Designing a minibinder against a DUF2249 domain-containing protein

The starting design is a 92-residue minibinder that rests its first and third helices against a DUF2249 domain-containing protein from Actinomycetes. Every structure here is predicted, and every judgment of binding is drawn from those predictions, not from measurement.

Target sequence: MPHDLPLTEPGTHGCGCHDTGLPTLDARVIPGAIRHGAILGALSQVRPGAGMILVAPHDPLPLLAQVRETFGEGVEIGYVDREADLAAGDGVRVTLTKTHP

Starting design: GKKKEFLFRFTKKILKEMEKLADNDPTEEELEKLISKAEDKFKEILRKFGLSSDGSSDDEDREFIRQLKLQLAAIKGFYYFVLDQKKSDDDD

Computed backbone of the complex, before any changes:
């Protein structure tokens, strides 16, 4: 797969920002028919050591299972604050970080 | 800011076009045209705001560029996923 597009660059370090410096992909605006493909394809273009924040309308367990199946240990899956996000009902923020195989 | 709002509106429009294509069994040519449209728009956005992928000294501009690249990667992701599946089937 083509992979010339870095999504997060090293050196986003001078930040006291509340965002982790990771770019956000809002799955809620991706139509369902293309949602999983768009997300998996975007993640395939992320370099080792970089990542993204995915915002899902609900806890996206089926998508996360596909991430595990597709990338195995090559992606670390986490949450920004699962309990708070579920309680707020305004999207669940998932962290997807590319690791070294 | 205003840059992020512009980017997200454009991204949402393109993703809706992709949904229509996905429902109609798109050809590779149709997908390539949509990707080219997205790439052209991204270049236009960078020019409009005087930005370079590696030349910004402003943290907000760096964040915007990362955000823009991620949106483009998602748009391209559907296309690359389809092409990768086709290459696996077509043994080249």
């Amino acid at each position: 797969m083509p992979h010339d597009l870095p999504l997060t660059e090293p050196g986003t370090h001078g930040c006291g920002c509340h965002d982790t410096g990771l770019p956000t992909l809002d799955a809620r605006v991706i139509p369902g028919a293309i949602r999983h493909g768009a997300i998996l394809g975007a993640l395939s273009q992320v370099r080792p050591g970089a990542g993204m924040i995915l915002v899902a309308p609900h806890d996206p367990l089926p998508l996360l299972a596909q991430v595990r199946e597709t990338f195995g240990e090559g992606v670390e899956i986490g949450y920004v604050d699962r309990e708070a996000d579920l309680a707020a009902g305004d999207g669940v923020r998932v962290t997807l970080t590319k690791t070294h195989p | 800011g205003k840059k992020k709002e512009f980017l997200f509106r454009f991204t949402k429009k393109i993703l809706k076009e992709m949904e229509k294509l996905a429902d109609n069994d798109p050809t590779e040519e149709e997908l390539e045209k949509l990707i080219s449209k997205a790439e052209d728009k991204f270049k236009e956005i960078l020019r409009k705001f005087g930005l370079s992928s590696d030349g910004s000294s402003d943290d907000e501009d760096r964040e915007f560029i990362r955000q823009l690249k991620l949106q483009l990667a998602a748009i391209k992701g559907f296309y690359y996923f389809v092409l990768d599946q086709k290459k696996s089937d077509d043994d080249d």

On binder helix 1, L15, M18 and E19 cover the target's V29, I30, P31 and I34. On helix 3, L70 and A74 lie against target L25, Q67 and Q71 hydrogen-bond to the backbone of target T24, and F78 meets target I34 and A38. This design is the first baseline, and a mutant takes over only by outperforming the current one.

1. What do E19L in helix 1 and Q67D in helix 3 do together? Predicted binding is reduced, and the baseline stays. E19 rests on target P31, while Q67 touches target P23 and bonds to T24. The mutant cannot be placed reliably, so neither replacement can be singled out.

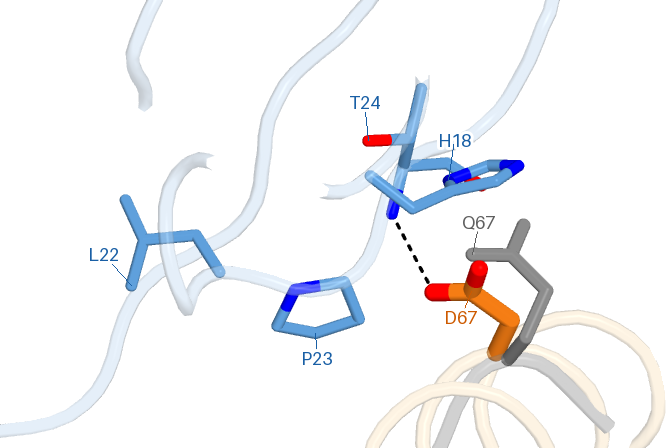
Q67D, with the old side chain in gray, the new one in orange, and target H18, L22, P23 and T24 in blue. These views use one predicted model apiece and draw its polar contacts as dashes; the text counts only contacts that most of the models share.

2. How does helix 3 take R66F and Y80H? This mutant is less likely to bind, by the model. It gives up a positive charge that grazes target L7, T8, G21 and P23, and shrinks the ring lying on target P2. With no dependable pose, the new contacts are unknown.

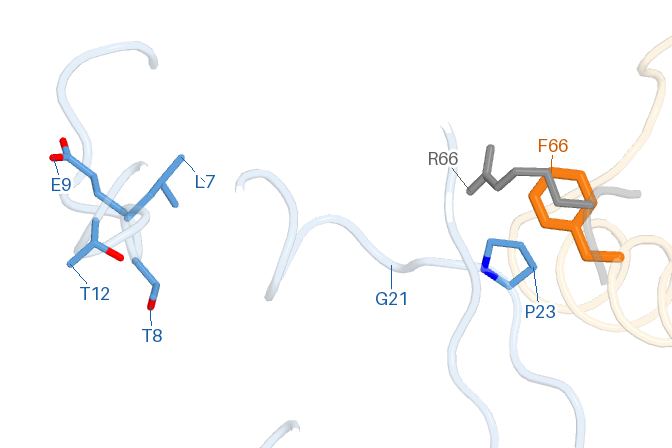
R66F beside target L7, T8, G21 and P23.

3. What about F81I alone? The modelled interaction gets weaker. F81, on helix 3, leans on target L40. A shorter, branched isoleucine may not reach as the ring does, though the mutant's placement is too uncertain to confirm this.

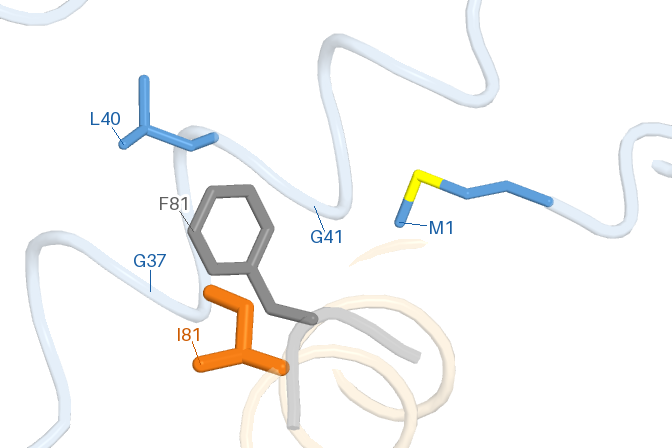
F81I, laid onto the earlier design's pose, near target G37, L40 and G41.

4. What comes of combining L15A, D23E, S53D and Y80W? The result is a predicted loss, with no trustworthy pose. Alanine removes most of the side chain covering target V29 and I30, and tryptophan enlarges the ring at target P2. Binder D23 and S53 make no steady contact, so they are less obvious suspects.

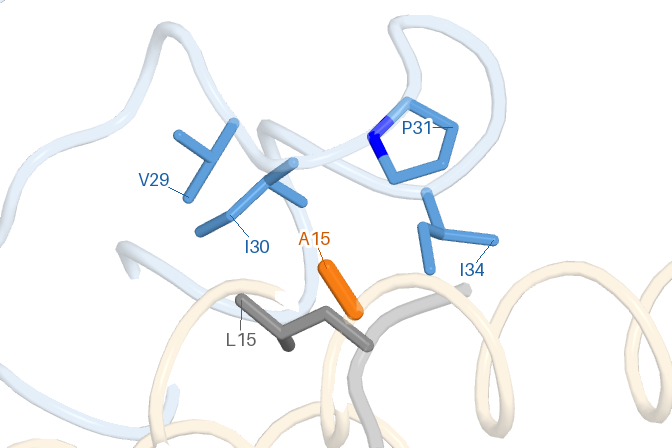
L15A beside target V29, I30, P31 and I34.

5. How do E63D, R66Y, L70F and F78Y, all in helix 3, fare? The mutant is expected to be a weaker binder, and its position is unresolved. Binder L70 nestles among target L7, P23, T24, L25 and M52, where a ring might be crowded. F78Y also adds a hydroxyl beside nonpolar target I34 and A38, but neither effect is isolated.

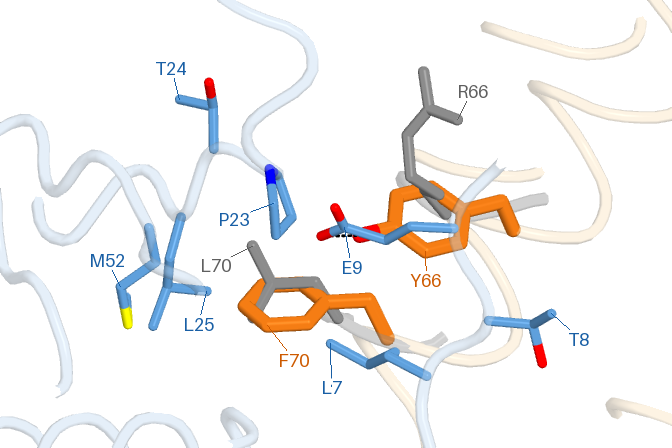
L70F and R66Y among target L7, P23, T24, L25 and M52.

6. What happens with E63Q and A74V in the same helix? Predicted binding is improved, and both enter the baseline. Glutamine removes a negative charge near target D19, while valine offers target L25 more nonpolar surface than alanine. Binder R66 and K76 settle onto target P23 and Q45, although binder Q71 and A73 lose their hydrogen bonds. Less repulsion, fuller packing or both could account for the gain.

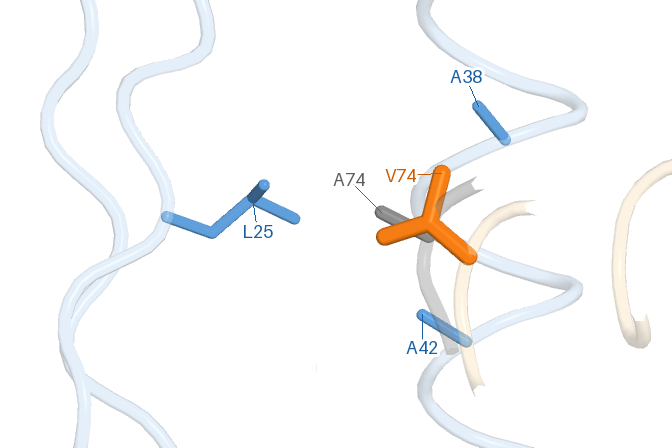
A74V beside target L25, A38 and A42.

7. Where do Q67D and K76R lead? They bring a predicted loss and are set aside. Binder Q67 lies on target P23, and K76 on target Q45. The first becomes shorter and acidic while the second stays positive, but no reliable pose shows which matters.

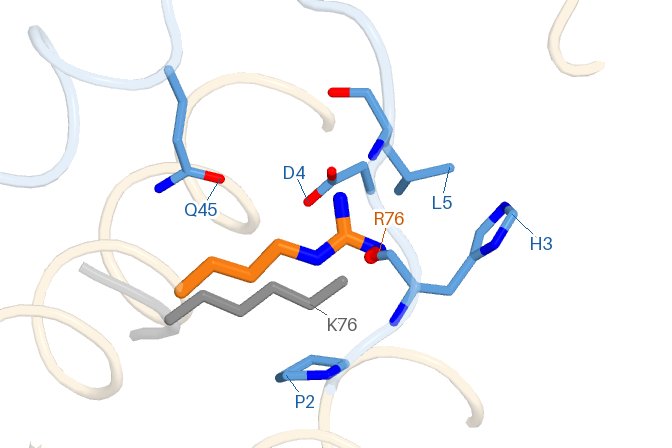
K76R near target P2, H3, D4, L5 and Q45.

8. What does F78G do in helix 3? The modelled interaction gets far stronger, making this the baseline. The phenylalanine presses on target I34, whereas glycine only brushes target A38. The binder shifts: its K12 reaches target V29, and its L15 moves from V29 to target P31 and I34, while R66 and L70 give up some packing. The ring probably holds helix 1 away from a better fit.

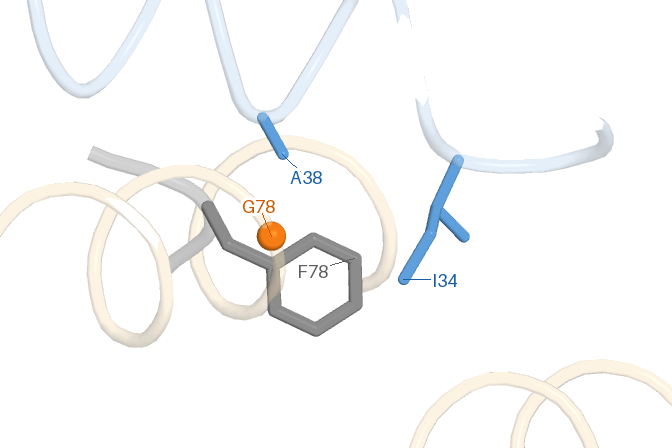
F78G beside target I34 and A38.

9. And R66A, on that same helix? This mutant is far less likely to bind, by the model, so arginine stays. R66 only skims target G21 and P23, and alanine still skims P23. These light contacts do not explain so large a loss, though the positive charge may matter near acidic target D19.

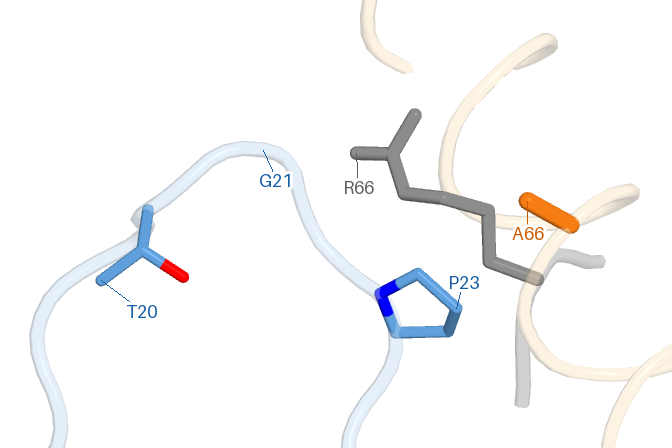
R66A near target T20, G21 and P23.

10. What is the effect of M18I, A22Y, K76R and S88A? It is a predicted gain, and all four join the baseline. On helix 1, I18 keeps methionine's contact with target I34, and Y22 reaches target A33, which alanine does not. On helix 3, R76 lies against target Q45 where lysine only grazes it, and A88 makes no steady contact. Binder E19 also gains a hydrogen bond to the backbone of target A33, and V74 meets target A38. Broader coverage plausibly helps, but the credit belongs to the group.

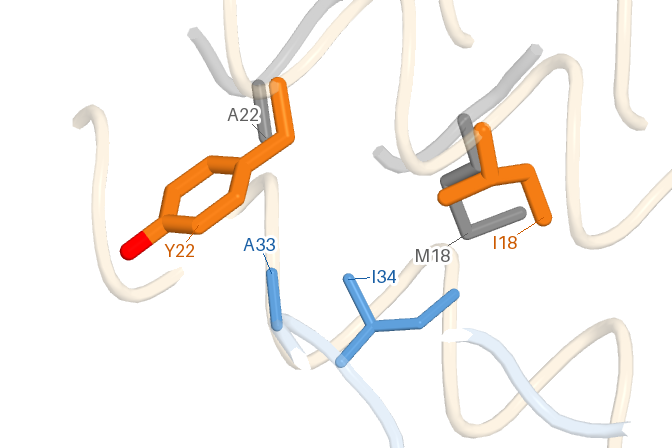
M18I and A22Y beside target A33 and I34.

11. How does D40R in helix 2 compare? Predicted binding is essentially unchanged, and the baseline holds. Neither side chain has a lasting contact with the target, which probably explains why reversing the charge matters so little.

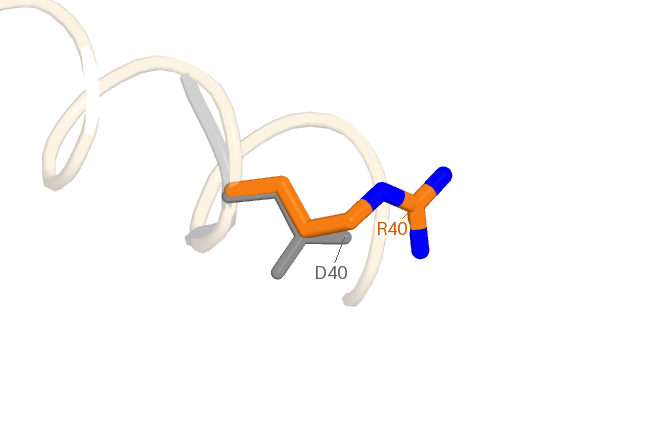
D40R, with no target residue close enough to be drawn.

12. What follows from E19D, D59E, L70V and F81Y? The modelled interaction stays about as strong, and none is kept. Binder D19 retains target P31 but loses the bond to A33, and the smaller V70 retains target P23 and L25 but loses M52. Binder E59 leaves both target H18 and the like-charged target D19, while Y81 covers target I34 and G37 as phenylalanine does. Eased repulsion and a new contact between binder Y22 and target I34 may offset the losses.

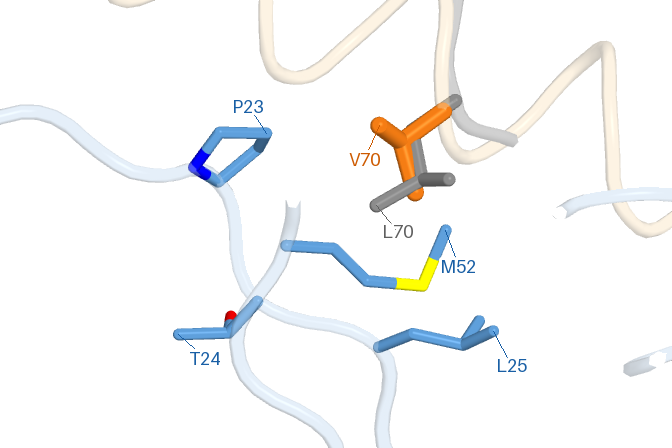
L70V among target P23, T24, L25 and M52.

13. What about L15A, D59A, Q67D and F81Y together? The mutant is expected to be a far weaker binder. A15 keeps target P31 but loses I30, and A59 no longer touches target H18. D67 and Y81 preserve their predecessors' contacts. Binder E19 loses its hold on target A33, and V74 on target A38, despite new contacts elsewhere, including binder F8 and T11 on target V29. Trimming the leucine is a plausible cause, though it is not tested alone.

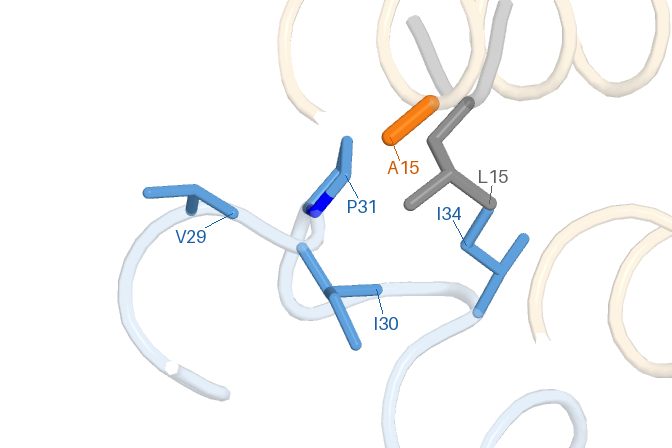
L15A near target V29, I30, P31 and I34.

14. How does G78Y in helix 3 turn out? Predicted binding is sharply reduced, so glycine remains. Tyrosine lands on target I34 and the binder shifts, parting its K12 from target V29 and its L15 from target P31, and breaking the bond from E19 to target A33. This resembles the arrangement with phenylalanine, supporting the idea that a ring here displaces helix 1.

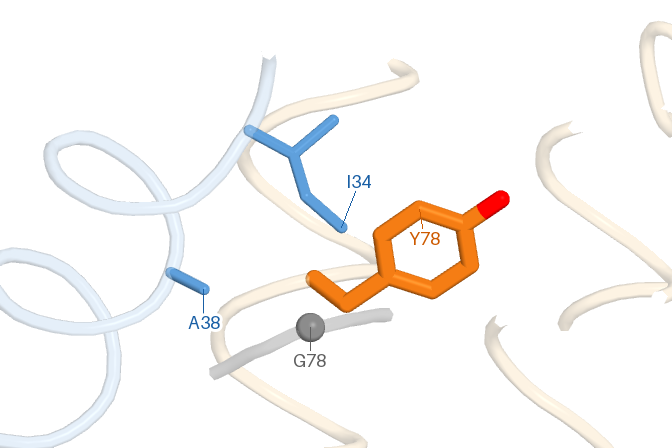
G78Y beside target I34 and A38, with the old binder laid onto the new pose.

15. What do L15A, E19L, T27S and A38I bring? They bring a large predicted loss. A15 only skims target V29 and P31, while L19 keeps P31 but has no side-chain group to bond with the backbone of target A33. The pose moves, and binder K12 and V74 lose contacts, even as R76 gains a hydrogen bond to target Q45. Binder positions 27, in a loop, and 38, in helix 2, make no steady contact, so the helix 1 pair is the likelier cause.

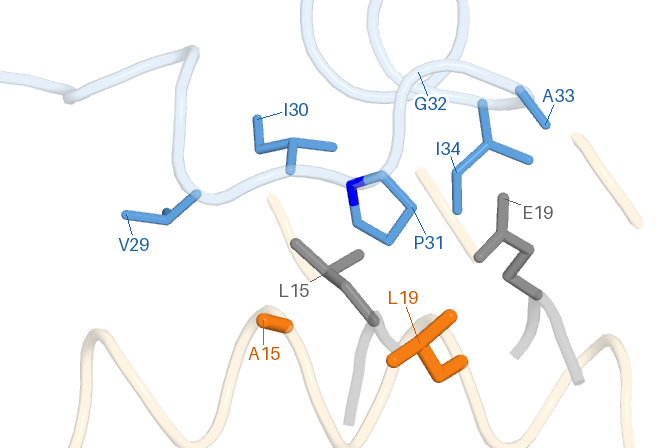
E19L and L15A along target V29, I30, P31, G32, A33 and I34.

16. What does Q67D do by itself? The mutant is about as likely to bind, by the model, and glutamine stays. Aspartate keeps both the contact with target P23 and the hydrogen bond to the T24 backbone. Binder R66 and Q71 add bonds to the backbone of target G21 and T24, without a net gain. Earlier losses involving Q67D may therefore reflect its companions or a different baseline.

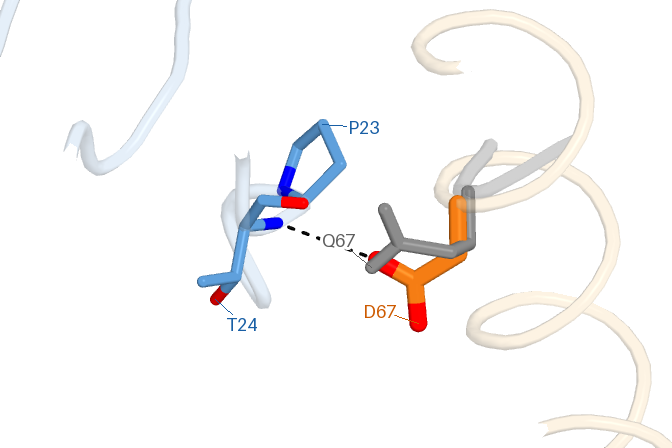
Q67D beside target P23 and T24.

The best design is mutant 10, which carries M18I, A22Y, E63Q, A74V, K76R, F78G and S88A. Its interface is confidently predicted, and it is expected to be a far stronger binder than the start.

Final design: GKKKEFLFRFTKKILKEIEKLYDNDPTEEELEKLISKAEDKFKEILRKFGLSSDGSSDDEDRQFIRQLKLQLAVIRGGYYFVLDQKKADDDD

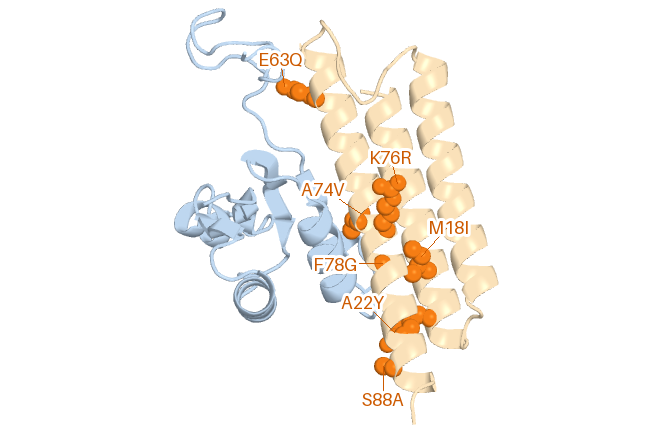
The final complex, with the target in pale blue, the binder in pale orange, and side chains that differ from the start as orange spheres.

What, then, does this target want from a binder? The predictions favor helix 1 lying along the target's V29 to I34 stretch. Binder K12 meets V29, nonpolar L15 and I18 cover target I30, P31 and I34, and Y22 rests on target A33, whose backbone accepts a close approach from the hydrogen-bonding E19.

On helix 3, they favor aliphatic side chains at 70 and 74 against target L25, a polar one at 67 for the backbone of target T24, and an aromatic ring at 81. Arginine at 66 forms a salt bridge with target D19 in the final design, while neutral Q63 and R76, the latter on target Q45, have support only as parts of groups. The clearest preference is for glycine over a ring at binder position 78. The predictions also argue against removing R66 and, less certainly, against trimming L15 or putting leucine at 19.